# Shaping a minibinder for a DeoR/GlpR regulator

The target is a DeoR/GlpR family DNA-binding transcription regulator from Rhizobiaceae, possibly a single domain of it.

Target sequence: TATLDCWIFITHGSTALAVAKALNDGPAVSVMTNMPAIAEVLQSGLKHRVTLTGGEYDYANGALMGEQVLEAISECIFDTAIIAAYGVDPVHGLVESSKYLQRFKRLLFERSRRRIFVADHSKFGASGAYVSASLSDIGTIVTDEPPPARFADGFKDAGVRVVYPQKNDTNNMEENTNGQ

Starting 76-residue binder: MTRSERFDRLVERFNRRHPRYAASVERLDDDETHALFLVPRADGRSLFLSLILPGFDPDAMADRLEAEVDRAEAAR

Computed backbone of the complex, before any changes:
Amino acid sequence: TATLDCWIFITHGSTALAVAKALNDGPAVSVMTNMPAIAEVLQSGLKHRVTLTGGEYDYANGALMGEQVLEAISECIFDTAIIAAYGVDPVHGLVESSKYLQRFKRLLFERSRRRIFVADHSKFGASGAYVSASLSDIGTIVTDEPPPARFADGFKDAGVRVVYPQKNDTNNMEENTNGQ
Amino acid sequence: MTRSERFDRLVERFNRRHPRYAASVERLDDDETHALFLVPRADGRSLFLSLILPGFDPDAMADRLEAEVDRAEAAR
Repeated sequence: TATLDCWIFITHGSTALAVAKALNDGPAVSVMTNMPAIAEVLQSGLKHRVTLTGGEYDYANGALMGEQVLEAISECIFDTAIIAAYGVDPVHGLVESSKYLQRFKRLLFERSRRRIFVADHSKFGASGAYVSASLSDIGTIVTDEPPPARFADGFKDAGVRVVYPQKNDTNNMEENTNGQ
Repeated sequence: MTRSERFDRLVERFNRRHPRYAASVERLDDDETHALFLVPRADGRSLFLSLILPGFDPDAMADRLEAEVDRAEAAR
């Protein structure tokens, strides 16, 4: 059936944690994550199968890091990866603050059939030295408000779909279908 | 009634009842996955609350929306 065989990876990050909390309002899923807080939240729903990647705890990220995380991902194929973005560059795509995170995200891209990136407005234009995905590899980004205008041409040319709330109840006179 | 239509009805009822916040539900690429937001009606940033995966019951989300309004009101 469609309800119980979904294999999901959820990365660390505050936006990804918010997504995980809401899964308790839905059907049982199987989740692998490198963030212990996500496992704790999902366990409180008492229906999900949750696997922690293992690895060394990194206090700065609140997440497990290191080669064991990469090994865990490399042994799987996920139906969906829910990926918190570190930064989005209007020319280069998704950027990371470290080479390890670049490797982590790239491996996850390779091992997932579908990828959903989640990022709040602060990630658009954030600095990062390592490219983890080109614009054409992004597919869909979910965010809290429209990205800055300088992102529009690159996203359009690369086929990036940007999903953000429409302010229909705030008297929006024009329907914006770009990025829908 | 489709699942998407059930979401639209839930959002409509929520939005009629709340003077400072509106719910927004946006479909992703498969009509089964949705993004849920809480949107201030006045100035302010929207809050991305969740992705709603296939099989999720829209009625279960009603309580979540009320709780998030309470949190937003308490933080003001």

The target's site combines a helix bearing Val19 and Leu23 with strands bearing Ile82, Ile116, Val142 and Val163. It also includes Pro165 and charged residues such as Asp25, Arg114 and Asp144.

All structures and binding changes here are computed, reflecting a model's view of each interface rather than measurements. Each step makes swaps in the current lead, the best binder so far.

## 1. F37V and G55V

Binder Phe37 rests on target Val142, Tyr164 and Pro165, while Gly55 grazes target Pro27. What happens with valine at both?

Predicted affinity falls sharply, and no reliable pose emerges. Valine may be too short to replace the ring, though losing glycine's flexibility could also matter.

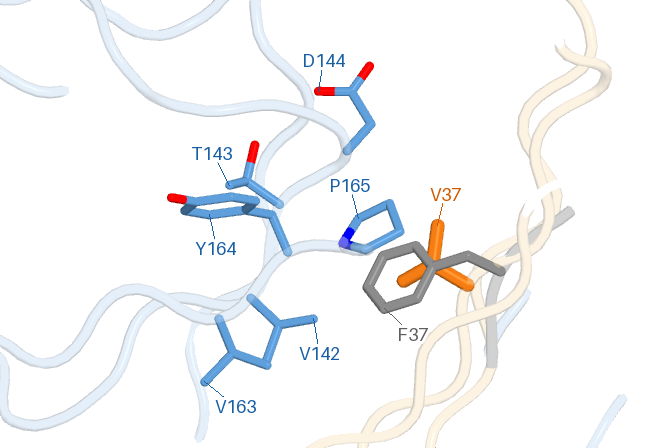
F37V, with the old side chain gray, the new one orange, and target residues including Val142, Tyr164 and Pro165 blue. Throughout, dashed lines are the polar contacts of just the one model drawn; a bond that most other predictions lack is treated as absent in the text.

## 2. R64K

Binder Arg64 leans from the second helix onto target Ala22. Does lysine change anything?

The ranking hardly moves. Lys64 brushes target Ala22 and Asp25, and the retained positive charge probably makes it a fair substitute. The lead keeps arginine.

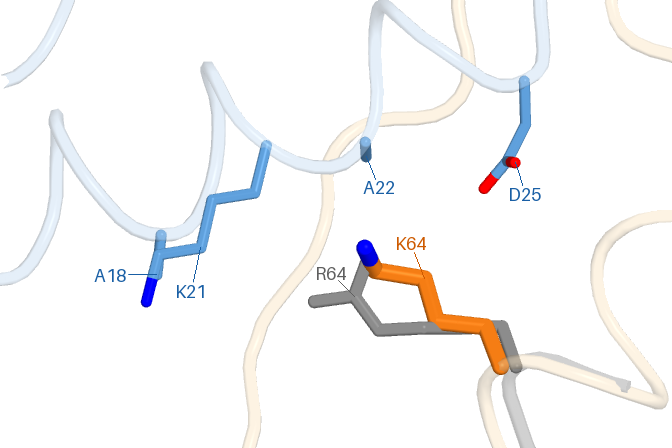
R64K near target Ala22 and Asp25.

## 3. A60R and M61L

On the same helix, Ala60 and Met61 only skim target Asp25. How do arginine and leucine fare?

Predicted affinity rises, making this the current lead. Arg60 forms a salt bridge with Asp25, the likeliest cause, since Leu61 has no lasting target contact. Neither swap is tested alone.

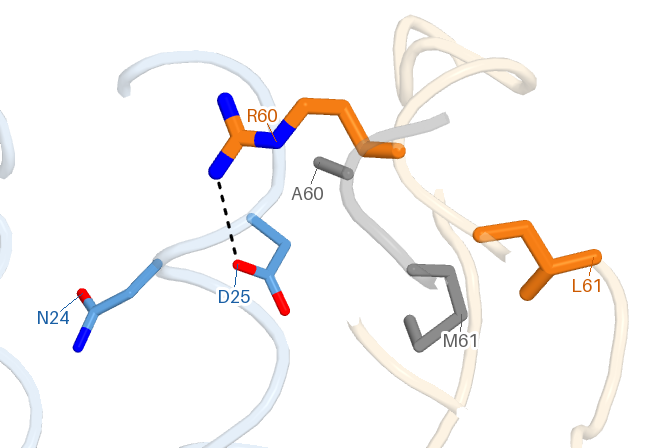
A60R and M61L beside target Asn24 and Asp25.

## 4. E12H, L49V and S50Q

Binder Glu12 has no regular partner. On the third strand, Leu49 grazes target Ala18 and Val19, and Ser50 meets target Ala22. What do these swaps do?

The variant ranks far lower. His12 reaches target Thr170 and the strand positions keep their partners, but binder Phe48 loses target Thr15 and Val19. Reshaping the strand may unseat that ring.

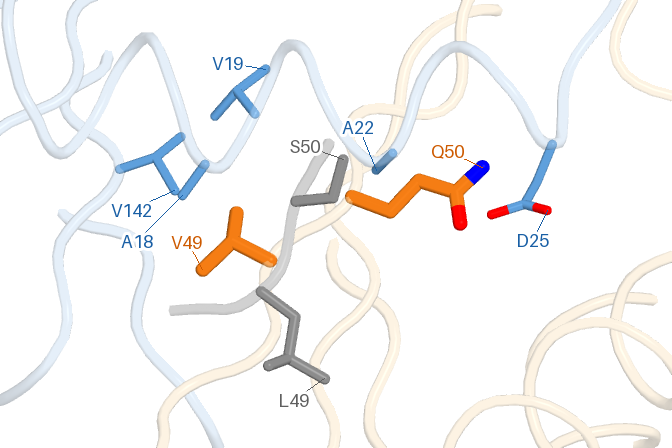
S50Q and L49V with target Ala18, Val19 and Ala22.

## 5. L28A, D30W and R45N

In the binder's loops, Leu28 nestles among target Ile116, Thr140, Val142 and Val163. Asp30 pairs with target Arg114, and Arg45 with target Glu145 and His121. How does replacing them play out?

It is predicted to diminish binding greatly. Ala28 merely brushes target Arg161, and Trp30 and Asn45 find no stable partners. Lost hydrophobic packing and salt bridges could both contribute, although binder Asp31 takes over the Arg114 pairing.

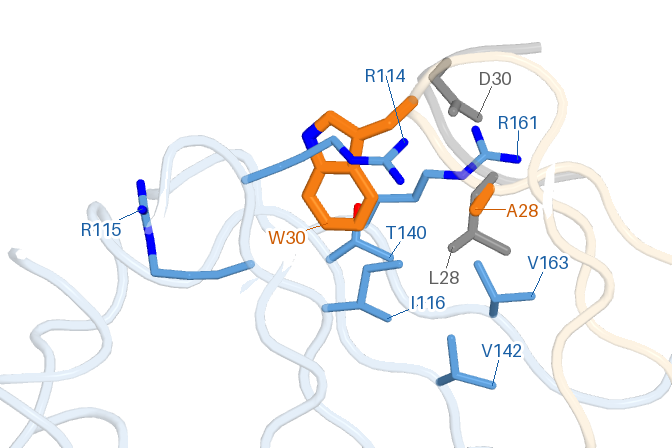
L28A and D30W with target Arg114, Ile116 and Val142.

## 6. E12K, L28R and A35V

Binder Leu28 occupies that hydrophobic patch, Ala35 skims target Val142 and Val163, and Glu12 is free. What follows from two positive charges and a valine?

Predicted affinity falls steeply, with no dependable pose. Burying arginine among nonpolar side chains is a plausible cause, as is crowding by Val35.

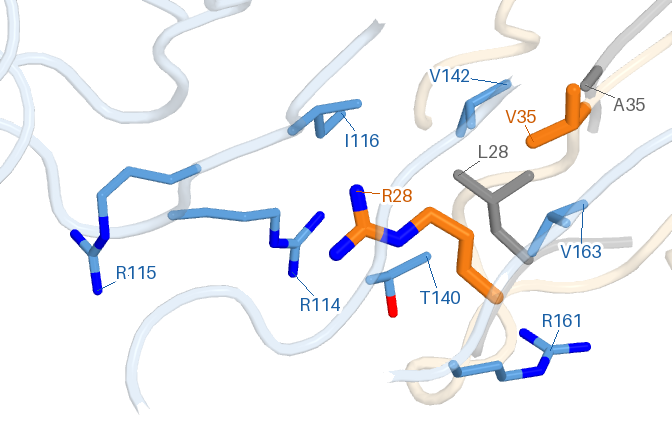
L28R and A35V with target Ile116, Val142 and Val163.

## 7. S46E

The binder's loop residue Ser46 lightly touches target Asp144 and Pro165. Does glutamate suit this spot?

This design ranks lower. Glu46 holds no target contact, and neighbouring Arg45 loses its hydrogen bond to target His121. Repulsion from Asp144 may disturb the loop.

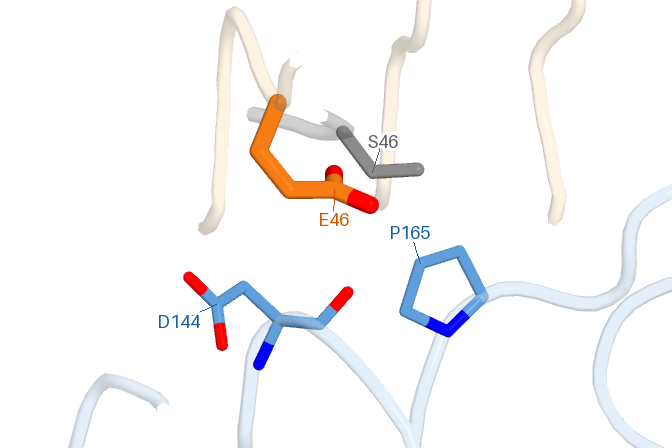
S46E near target Asp144 and Pro165.

## 8. F37I

Phe37 extends from the binder's second strand onto target Val142, Tyr164 and Pro165. What does isoleucine do here?

This swap alone is predicted to diminish binding severely, leaving the pose uncertain. Hydrophobicity is apparently not enough: a short, branched side chain probably cannot cover the same surface as a flat ring.

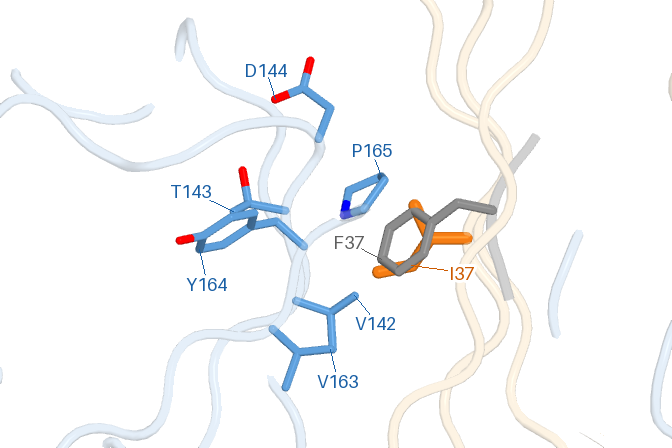
F37I with target Val142, Tyr164 and Pro165.

## 9. E12D

Glu12, on the binder's first helix, makes no persistent target contact. Does shortening it matter?

Predicted affinity stays about level, and the lead is unchanged. Asp12 is equally unengaged and keeps the charge, which likely explains the tolerance.

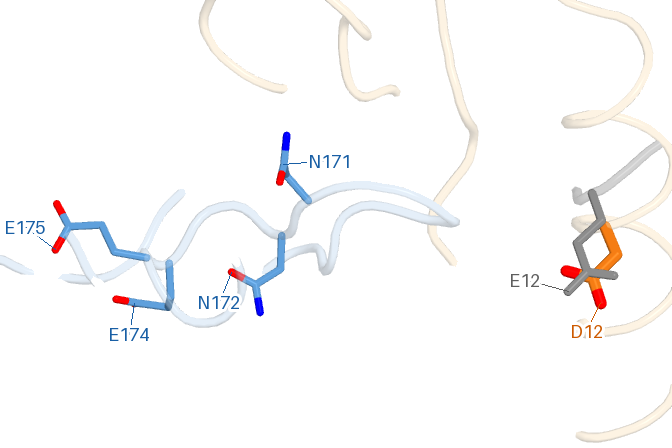
E12D with target Asn171, Asn172, Glu174 and Glu175.

## 10. S24Q

Ser24, on the binder's first strand, sits against target Pro165. What comes of a longer polar side chain?

The swap is predicted to boost binding and joins the lead. Gln24 keeps Pro165, adds packing against target Gln166 and hydrogen-bonds to its backbone. Extra reach seems responsible.

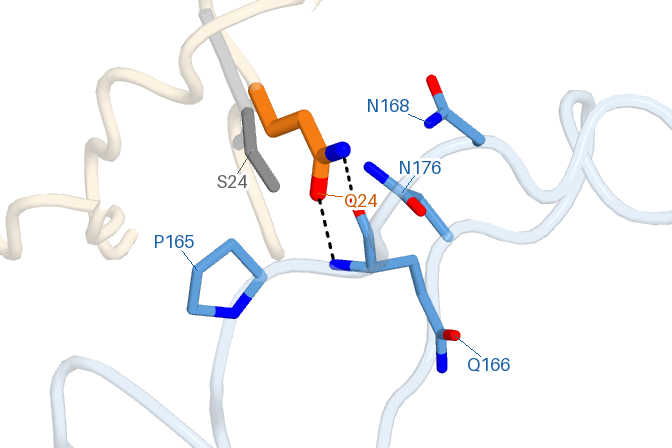
S24Q beside target Pro165 and Gln166.

## 11. L53F and F56Y

In a binder loop, Leu53 contacts target Leu23, and Phe56 lies against target Asp25. How do an added ring and hydroxyl perform?

The pair ranks higher and is carried forward. Phe53 spans target Val19, Leu23 and Ile82, while Tyr56 hydrogen-bonds to Asp25. Broader packing, the new bond or both may account for the gain.

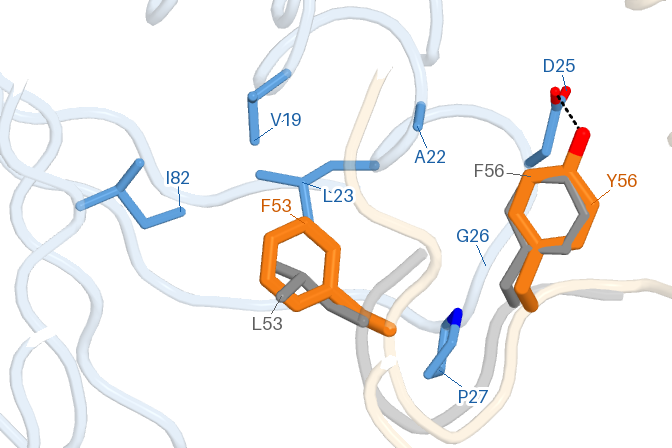
F56Y and L53F with target Val19, Leu23, Asp25 and Ile82.

## 12. F7L, H18E and A23G

Binder Phe7, His18 and Ala23 lie in a helix, loop and strand, none regularly touching the target. What is the effect of changing them?

Predicted affinity rises, and all three enter the lead. The new residues also stay off the target, so their contacts offer no explanation. Elsewhere, binder Phe53 trades target Val19 for Ile116, perhaps reflecting an adjustment of the fold.

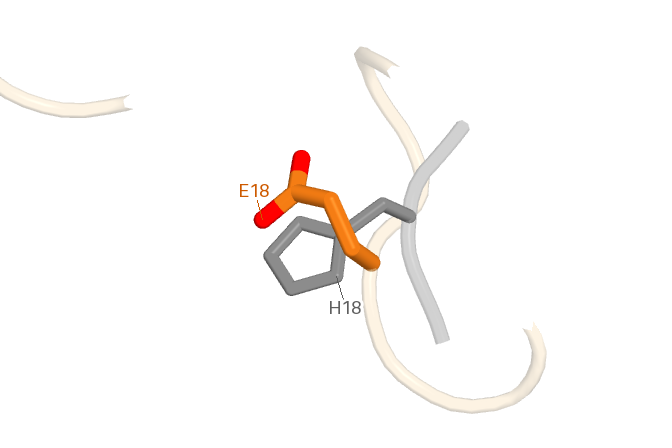
H18E, with no target residue near enough to draw.

## 13. E26K and F37R

Binder Glu26 touches target Val163, and Phe37 now covers target Val142 and Val163 through Pro165. How are positive charges received?

The design ranks much lower. Its pose shifts, with Lys26 spreading along target Val163 to Pro165 and Arg37 hydrogen-bonding to the backbone of target Asp144. Binder Arg27 loses its backbone bond to target Arg161. The new contacts apparently cannot replace the original fit.

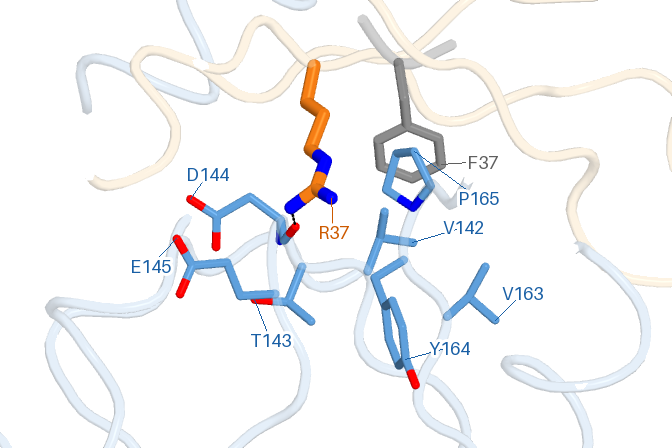
F37R with target Val142, Asp144 and Pro165.

## 14. D30T and A35L

Binder Asp30 forms a salt bridge with target Arg114, while Ala35 just reaches target Val142 and Val163. What do threonine and leucine bring?

They bring a large fall in predicted affinity and no trustworthy pose. Threonine removes the charge and leucine may overfill a tight space, so either could be responsible.

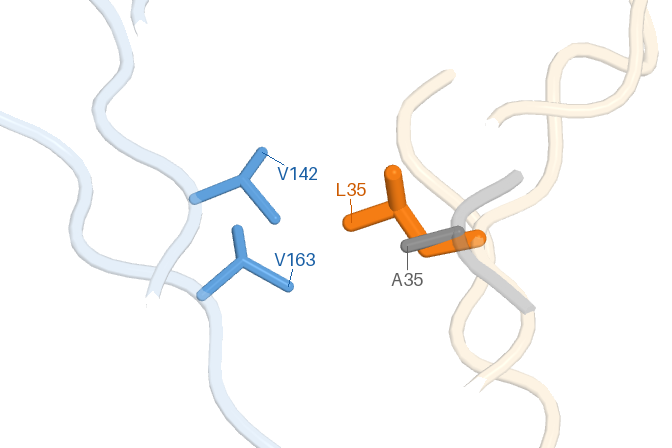
A35L beside target Val142 and Val163.

## 15. L51Q and D57F

Binder Leu51 presses against target Val19 and Ile116, and Asp57 shares a backbone hydrogen bond with target Asp25. What if the first turns polar and the second aromatic?

The variant ranks far lower and cannot be placed reliably. Glutamine probably suits the nonpolar surface poorly, while Phe57 might distort its loop.

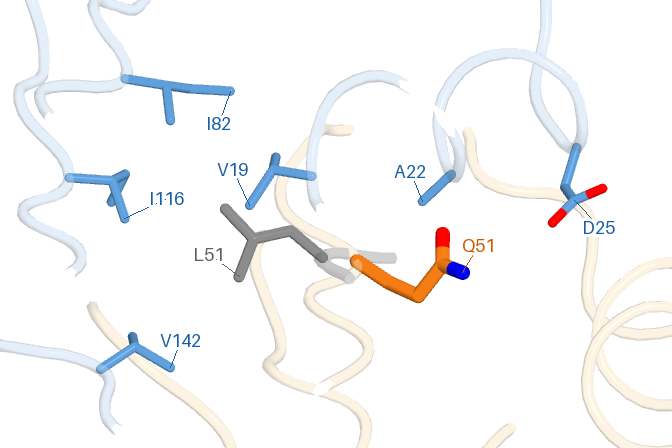
L51Q with target Val19, Ile82 and Ile116.

## 16. L28W, F48Y and L51Q

Binder Phe48 sits among target Thr15, Val19, Val118 and Val142, while Leu28 and Leu51 both meet target Ile116. How do added bulk and polarity fare?

Together they are predicted to diminish binding heavily, and no clear pose results. Crowding or buried polar groups may be the cause. L51Q recurs here but is never isolated.

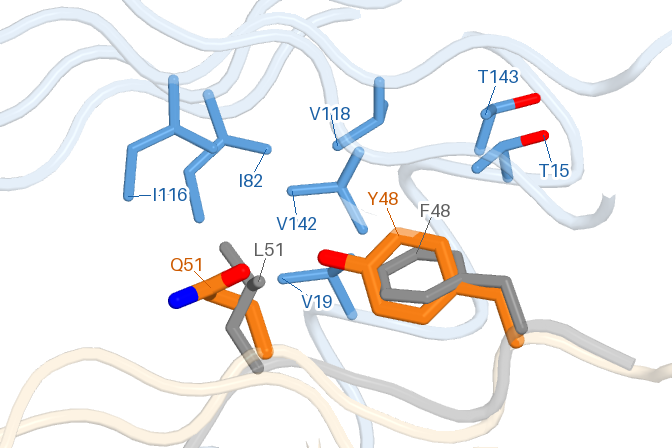
F48Y and L51Q with target Val19, Ile116 and Val118.

## 17. F37L, R64S and R71Y

Binder Phe37 still covers the patch around target Pro165. Arg64 now bonds to target Asp25 and the Lys21 backbone, while binder Arg71 sits near that lysine's like charge. Where does this combination land?

Predicted affinity falls drastically, without a convincing pose. Any relief of repulsion is presumably outweighed by losing the ring, the Arg64 bonds or both.

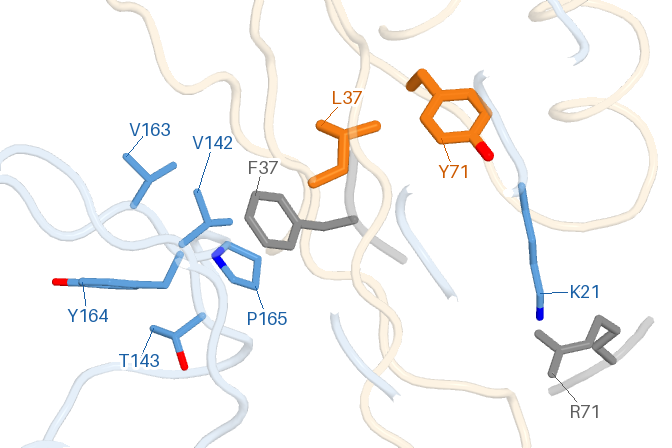
F37L and R71Y laid onto the earlier design's pose, with target Lys21, Val142 and Pro165.

## What this target wants

The best design comes from step 12 and ranks far higher than the start. It carries F7L, H18E, A23G, S24Q, L53F, F56Y, A60R and M61L.

Final sequence: MTRSERLDRLVERFNRREPRYAGQVERLDDDETHALFLVPRADGRSLFLSLIFPGYDPDRLADRLEAEVDRAEAAR

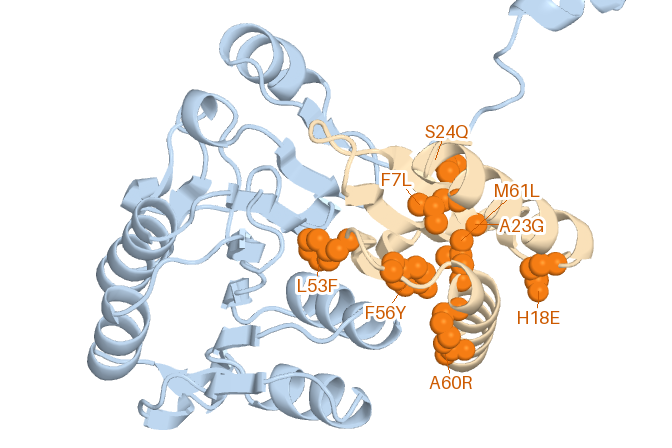
The final complex, with the target pale blue, the binder pale orange and the changed side chains as orange spheres.

The predictions favor a hydrophobic centre of binder Leu28, Phe37, Phe48, Leu51 and Phe53, spread across the target's helix and strands. The case for Phe37 is clearest: every variant lacking it ranks far lower, including a single swap. The others are tested only in combinations.

Around that centre, they favor matched polar groups. Binder Gln24 reaches the backbone of target Gln166, while binder Tyr56, Arg60 and Arg64 gather around target Asp25. Binder Asp30 and Arg45 keep their salt bridges to target Arg114 and Glu145.

They disfavor glutamate at binder position 46, near target Asp144. Less certainly, they argue against charged or polar groups in the centre, shrinking Leu28, enlarging Ala35, or reshaping the strand beside Phe48.